A lysine on a beta strand stands out at this site, its positive charge surrounded by aspartates from the starting nanobody (VHH). It belongs to the target, an integrase DNA-binding domain-containing protein from Nitrosomonas. Every structure and binding effect described here is predicted by computer, and none is measured in a laboratory.

Target sequence: MLTDTAIRNAKPKDKPYKMADSGGLYLLVKSAGKYWRMHYRYADKRKTLAIGVYPTVNLLSARKKRDEARDLLIKEIDPVLVKAISKQVKKYAHENTFQTIALEWHAKQSATWAESTSLAPI

Starting nanobody: DVQLVESGGGLVQAGGSLRLSCAASGFLLSDYDMYWGRQAPGKGREWVSDIDGDDGDTYYASSVKGRFTISRDNAKNTLYLQMNNLKPEDTALYYCVKEPDPWDPDGGDVWGQGTQVTVSS

A model of the two together, with the target as the first chain:
Amino acid sequence: MLTDTAIRNAKPKDKPYKMADSGGLYLLVKSAGKYWRMHYRYADKRKTLAIGVYPTVNLLSARKKRDEARDLLIKEIDPVLVKAISKQVKKYAHENTFQTIALEWHAKQSATWAESTSLAPI
Amino acid sequence: DVQLVESGGGLVQAGGSLRLSCAASGFLLSDYDMYWGRQAPGKGREWVSDIDGDDGDTYYASSVKGRFTISRDNAKNTLYLQMNNLKPEDTALYYCVKEPDPWDPDGGDVWGQGTQVTVSS
């Protein structure tokens, strides 16, 4: 089991290393930073979920995210797939918002031209 | 049984290149963190390069960065170390090493027998 003190005092080495908690959760310590990951098995394959970066995601939050991922596994849902779908939904919403603004602008341009065309020669 | 068999060592002039191979058996190489270590005569073991079993990211000791490249072929269950611009200080017995799972409190690294690299000036 990890402690806040152990994580805070963990110093990078030339060789990256892993500090195990429980339930598949571990902290990857490397020169670039400290990264929360979770090992798990799904459909007989070993998989890894990227949880977040310490200290933005602290020990308590990392354990909460681990427990959420474990709840998905109990329901036979792959946490990596859920994370990937969530990213795509956010990307789709952003792109549709931009497309909606562009379509509204185009519709206003078309309506203006259609009114002008109707008045002149349509 | 877990076995690691290194090959590809030899005598090379400074500035030369070698490619080391490590044939793994008894486990899937892609399931574990793997690294190359080395030991010069009369000195302790030194970490050289690491490949993360989870994401395939690679890491290098500062003394070899830019000159050495670690890679793996999962279909052949083989780990490689491409060594370029070799220096006399690279002379050592080179080992392929399998790390245990982080949750195995009794686990230890598994080392191969090593392959000798000798770099003449």

Residues are numbered sequentially along each chain, without an antibody numbering scheme. That lysine is the target's Lys18, and its basic neighbours include Lys15, Lys30, Arg37 and Arg46. Beside them, Ala20, Gly24, Tyr26 and His39 form a less charged patch. Each mutant is built on the best nanobody so far, called the incumbent, and compared with it.

## Mutant 1: Y35F/D55M

Q: What happens with Y35F/D55M, which removes a hydroxyl from CDR1 and a negative charge from CDR2?

A: The mutant comes out behind in the prediction, and the starting design stays. Binder Tyr35 originally rests against target Lys15, while Asp55 forms a salt bridge with target Arg37. The mutant cannot be placed reliably on the target, so its contacts are unknown. Losing the bridge is a plausible cost, but the two edits cannot be separated.

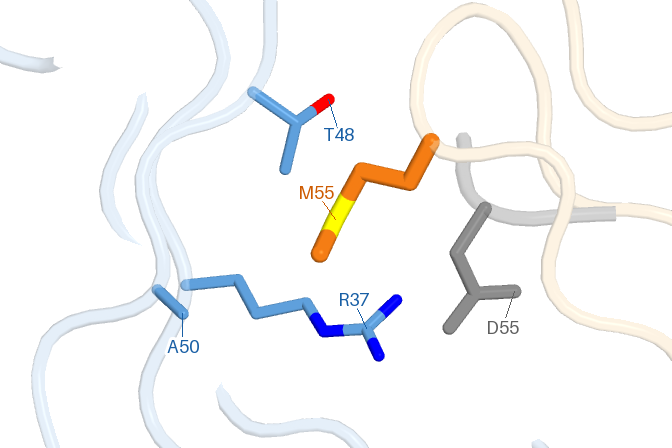
D55M with target Arg37, Thr48 and Ala50, showing the old side chain in gray, the new one in orange and target residues in blue. Dashes in these pictures mark polar contacts in a single prediction; the description keeps to bonds found in a majority of the models.

## Mutant 2: P102L

Q: How does P102L, a proline-to-leucine edit in CDR3, fare?

A: It falls far behind in the prediction and is dropped. Binder Pro102 only grazes target Lys18 and Ala20, and the leucine version has no dependable modelled arrangement. Such light contacts do not explain so large a loss, though leucine's shape may sit poorly in this loop.

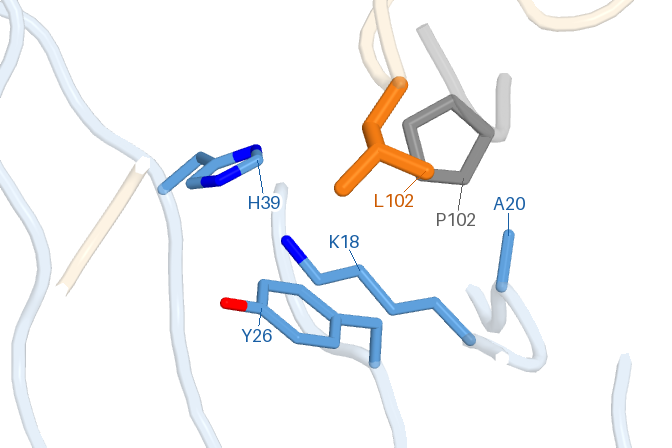
P102L laid onto the earlier design's pose, with target Lys18, Ala20, Tyr26 and His39.

## Mutant 3: D31F/D54M

Q: What if D31F/D54M replaces aspartates in CDR1 and CDR2 with hydrophobic residues?

A: The prediction puts this pair far behind, so neither edit is kept. In the incumbent, Asp31 has a backbone hydrogen bond with target Arg46. Binder Asp54 pairs with target Lys18 and hydrogen-bonds to target Tyr26 and Thr48. How the mutant docks is uncertain. Methionine cannot reproduce that polar network, making D54M the likelier culprit, although it is not tested alone.

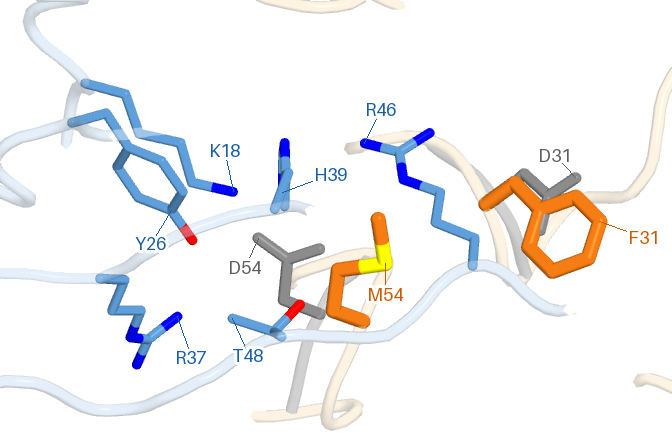
D31F/D54M overlaid on the earlier design's pose, with target Lys18, Tyr26, Arg37, His39, Arg46 and Thr48.

## Mutant 4: E99Q/D104N

Q: What comes of E99Q/D104N, which turns two CDR3 acids into their amides?

A: This mutant comes out ahead in the prediction and becomes the incumbent. The salt bridge from binder Glu99 to target Lys15 gives way to a hydrogen bond from Gln99. Binder position 104 has no persistent target contact before or after. Shedding charge may ease repulsion within a very acidic binder, but this comparison cannot assign credit to either edit.

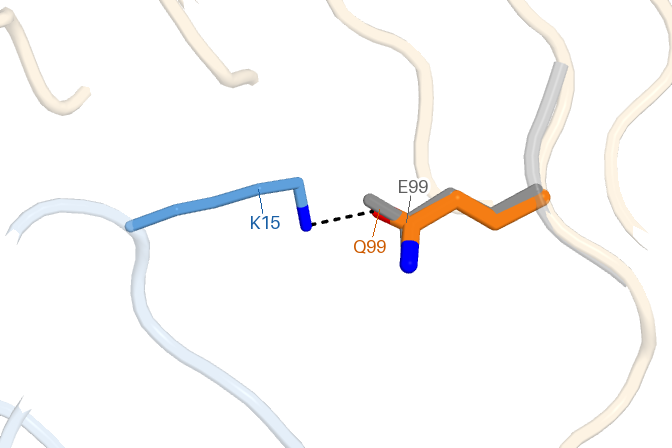
E99Q beside target Lys15.

## Mutant 5: D33Q

Q: How does D33Q, an acid-to-amide edit in CDR1, compare?

A: It lands far behind in the prediction and is discarded. Binder Asp33 forms a salt bridge with target Lys18, whereas the glutamine mutant yields no trustworthy docked structure. Glutamine is both longer and neutral, so the position probably depends on aspartate's charge, its short reach, or both.

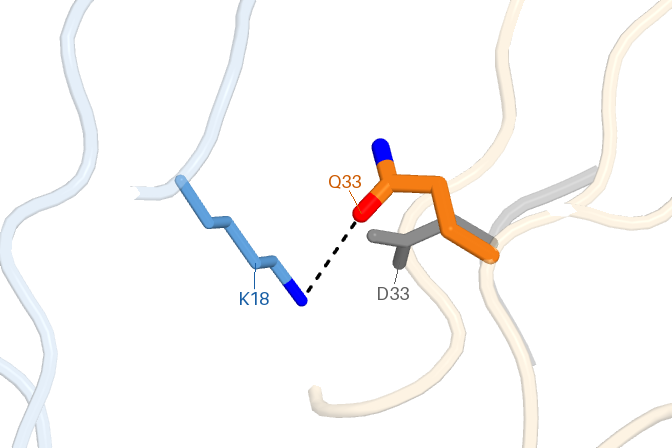
D33Q beside target Lys18.

## Mutant 6: P102I

Q: Where does P102I, placing isoleucine in CDR3, leave the design?

A: Ahead in the prediction, and the edit carries forward. The incumbent's Pro102 touches target Lys18, while Ile102 keeps that contact and extends to target Ala20 and Tyr26. Hydrophobicity alone is an inadequate explanation, given how leucine fares. Isoleucine branches closer to the backbone and may fit this surface better, although the leucine mutant also lacks E99Q/D104N.

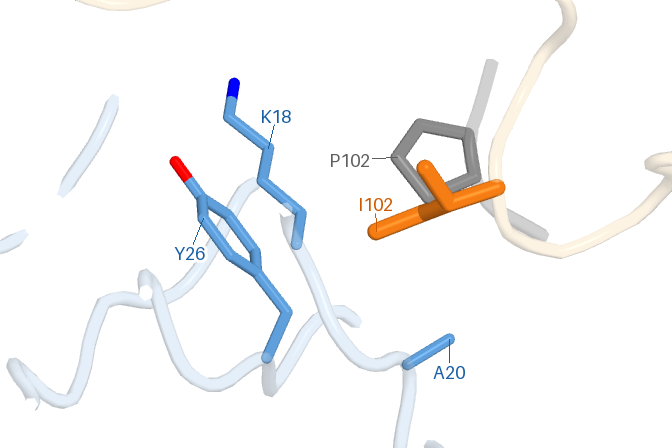
P102I with target Lys18, Ala20 and Tyr26.

## Mutant 7: W103D

Q: What does W103D do by trading a large CDR3 aromatic for a small acid?

A: It comes out about level in the prediction, and the incumbent keeps tryptophan. Binder Trp103 lies against target Ala20, Gly24, Tyr26 and His39 and hydrogen-bonds to the backbone of target Asp21. Asp103 replaces all this with a hydrogen bond to target His39, which loses its bond to binder Asp54. Attraction to the basic site may compensate, but the contacts do not explain why losing so much packing costs so little.

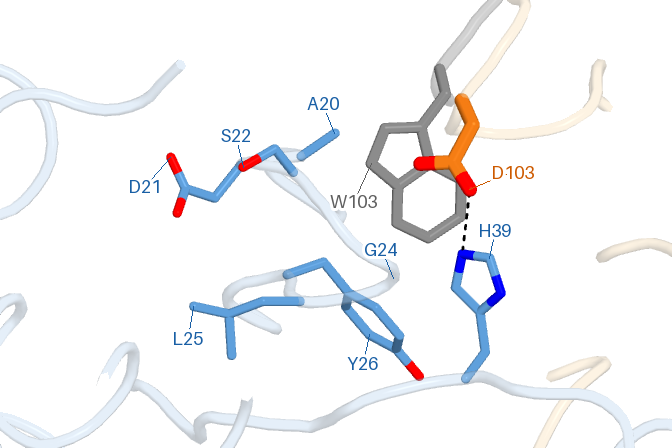
W103D with target Ala20, Asp21, Gly24, Tyr26 and His39 among the residues drawn.

## Mutant 8: P105Q

Q: What is the effect of P105Q, which swaps a CDR3 proline for glutamine?

A: The mutant moves ahead in the prediction and takes over as incumbent. Neither residue holds a steady contact with the target, but the neighbours shift. Binder Ile102 now touches target His39. Binder Trp103 reaches target Leu25, exchanges packing against His39 for a hydrogen bond, and releases the backbone of target Asp21. Removing proline's backbone constraint may let the loop settle more comfortably.

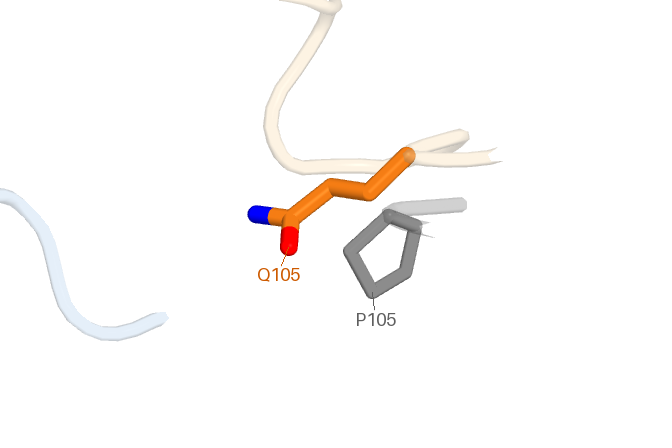
P105Q, with no target residue near enough to draw.

## Mutant 9: D52K

Q: How does the design respond to D52K, a charge reversal in CDR2?

A: It comes out far behind in the prediction, so Asp52 stays. The aspartate's salt bridge with target Lys18 disappears. Binder Lys52 hydrogen-bonds to the backbone of target Pro16 but brings positive charge close to target Lys15. Binder Asp54 also loses its hold on target His39, and binder Tyr59 its hydrogen bond to target Lys30. Replacing attraction with repulsion probably unsettles the wider loop.

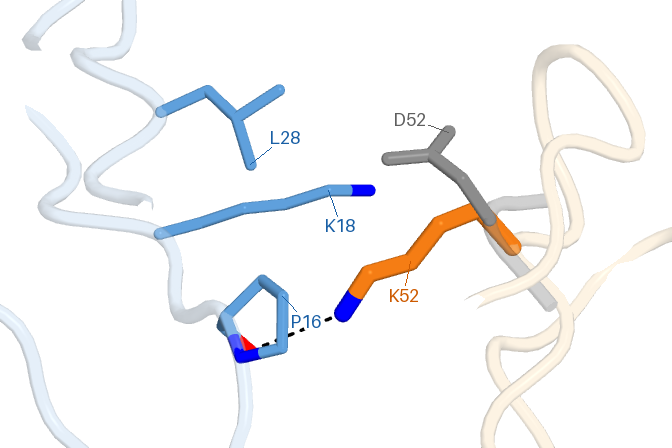
D52K with target Pro16, Lys18 and Leu28.

## Mutant 10: W103V

Q: What about W103V, which puts a small hydrophobic residue in place of the CDR3 tryptophan?

A: Valine trails far behind in the prediction and is not kept. Binder Trp103 covers target Ala20, Gly24, Leu25 and Tyr26 and hydrogen-bonds to His39, while Val103 makes no lasting contact. Since aspartate is tolerated in an earlier incumbent, size is unlikely to be the whole story. The position may need to engage the target somehow, and valine has neither tryptophan's reach nor a polar group.

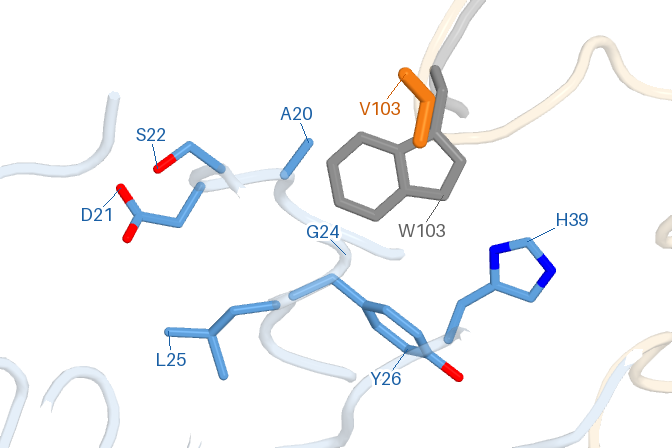
W103V with target residues including Ala20, Gly24, Leu25, Tyr26 and His39.

## Mutant 11: G53A/Q99E

Q: What follows from G53A/Q99E, adding a methyl group in CDR2 and restoring a CDR3 glutamate?

A: The pair comes out behind in the prediction, leaving the incumbent unchanged. Binder position 53 has no stable target contact either way. Glu99 forms a salt bridge with target Lys15 in place of glutamine's hydrogen bond, and binder Ile102 loses contact with target His39. Either edit could be responsible.

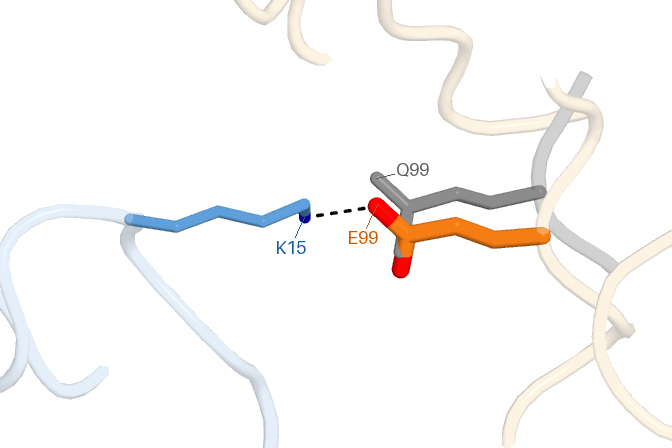
The Q99E edit of this pair, beside target Lys15.

## Mutant 12: D31Y

Q: How does D31Y, an aromatic replacement in CDR1, turn out?

A: It runs roughly even in the prediction and is not adopted. Binder Asp31 and Tyr31 both lean against target Arg46, suggesting that this contact needs no negative charge. Tolerance of a ring here also adds to the suspicion of D54M in mutant 3, without settling the matter.

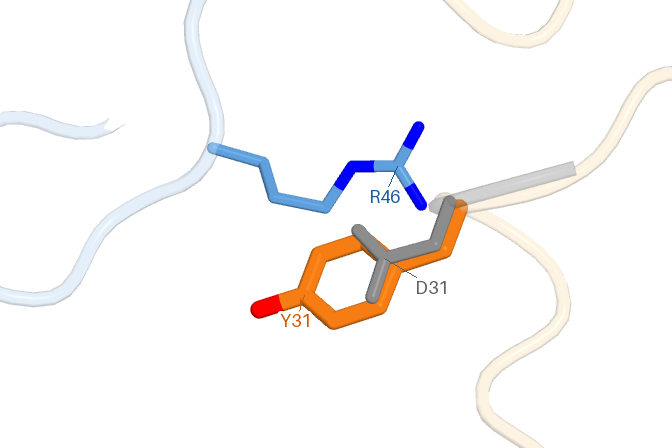
D31Y beside target Arg46.

## Mutant 13: Q99E

Q: What does the CDR3 edit Q99E do on its own?

A: It comes out behind in the prediction, so Gln99 remains. Glutamate again turns the hydrogen bond with target Lys15 into a salt bridge, but binder Ile102 slips off target His39. Binder Trp103 returns to its earlier arrangement, packing against His39 and bonding to the target's Asp21 backbone, while losing Leu25 and its His39 hydrogen bond. This isolates a preference for glutamine, perhaps because it supports a better CDR3 arrangement or costs less to strip of water.

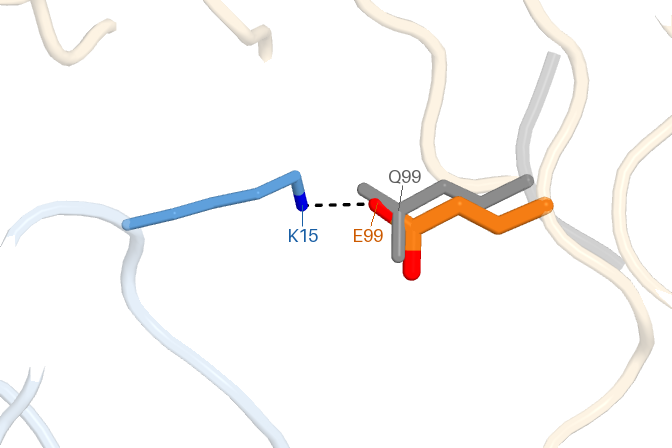
Q99E alone, beside target Lys15.

## Mutant 14: D50Y

Q: What happens when D50Y replaces a CDR2 acid with tyrosine?

A: The prediction puts it ahead, making it the incumbent. Binder Asp50 forms a salt bridge with target Lys15, whereas Tyr50 lies against both Lys15 and target Pro16. Lysine has a long hydrocarbon stem beneath its charge, and proline offers a nonpolar ring. Covering these surfaces with an aromatic side chain appears to be worth more than the ion pair.

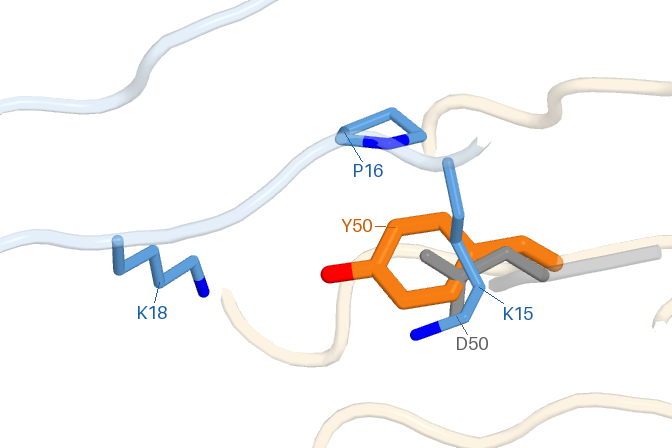
D50Y with target Lys15, Pro16 and Lys18.

## Mutant 15: D52L

Q: How does D52L, exchanging a nearby CDR2 acid for leucine, fare?

A: This mutant drops far behind in the prediction and is set aside. In the incumbent, Asp52 forms salt bridges with target Lys18 and Arg37, while Leu52 only touches target Leu28. Binder Tyr35 and Gln99 also lose their contacts with target Lys15, and binder Asp54 its packing against target His39. With lysine and leucine both faring so poorly, negative charge is probably what matters here.

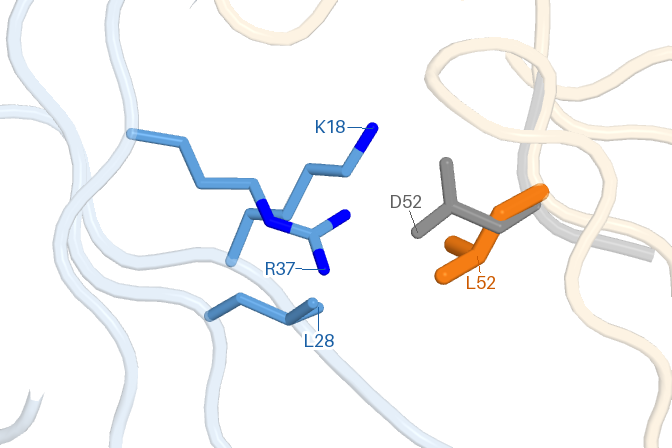
D52L with target Lys18, Leu28 and Arg37.

## Mutant 16: D101S

Q: What is the result of D101S, which puts a small neutral residue in CDR3?

A: The two designs come out about level in the prediction, and Asp101 is retained. Serine gives up the salt bridge with target Arg46 and finds no steady partner, while binder Ile102 gains contact with target Ala20. The bridge may contribute little, or the added packing may offset its loss.

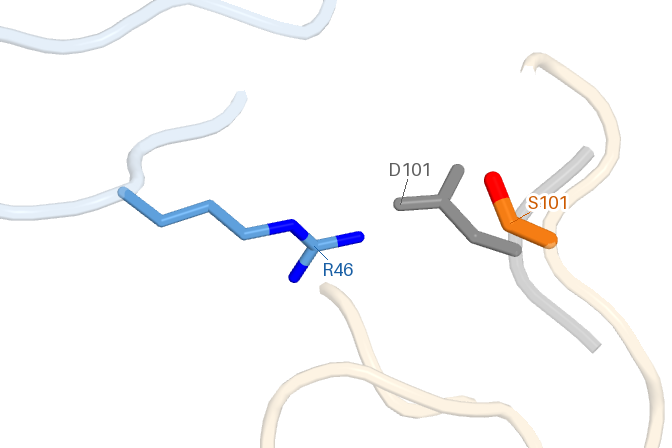
D101S beside target Arg46.

## The final design

The best design overall is mutant 14, which carries D50Y/E99Q/P102I/D104N/P105Q. It comes out far ahead of the starting nanobody in the prediction, and its interface is modelled with confidence.

Final nanobody: DVQLVESGGGLVQAGGSLRLSCAASGFLLSDYDMYWGRQAPGKGREWVSYIDGDDGDTYYASSVKGRFTISRDNAKNTLYLQMNNLKPEDTALYYCVKQPDIWNQDGGDVWGQGTQVTVSS

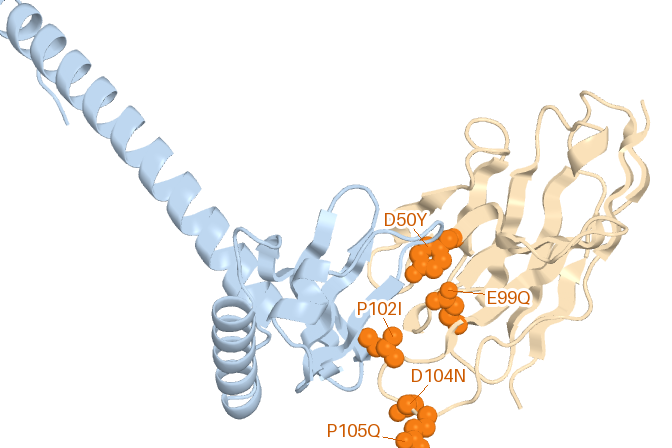
The whole final complex, with the target in pale blue, the binder in pale orange and side chains that differ from the start as orange spheres.

## What this target wants

The predictions favor short acidic side chains around target Lys18 and Arg37. Binder Asp33 and Asp52 have the clearest support, since each replacement tried is very costly. Asp54 and Asp55 belong to the same network, although their evidence comes only from paired edits.

Around target Lys15 and Pro16, the predictions favor neutral partners over salt bridges: tyrosine at binder position 50 and glutamine at 99. Binder Tyr35, Tyr59 and framework Trp47 complete the packing along this target loop.

Near target Tyr26 and His39, the favored binder residues are isoleucine at 102 and tryptophan at 103, with aspartate about level at 103 in the one setting tested. Glutamine is preferred to proline at 105, apparently through loop shape. Binder positions 31 and 101, facing target Arg46, look more forgiving, and the contribution of Asn104 is unresolved.

The predictions argue against removing or reversing the binder's negative charge around target Lys18, and against glutamate at binder position 99, leucine at 102 and valine at 103. Even on this basic surface, each lysine calls for its own treatment: acids for Lys18, and packing with a neutral hydrogen bond for Lys15.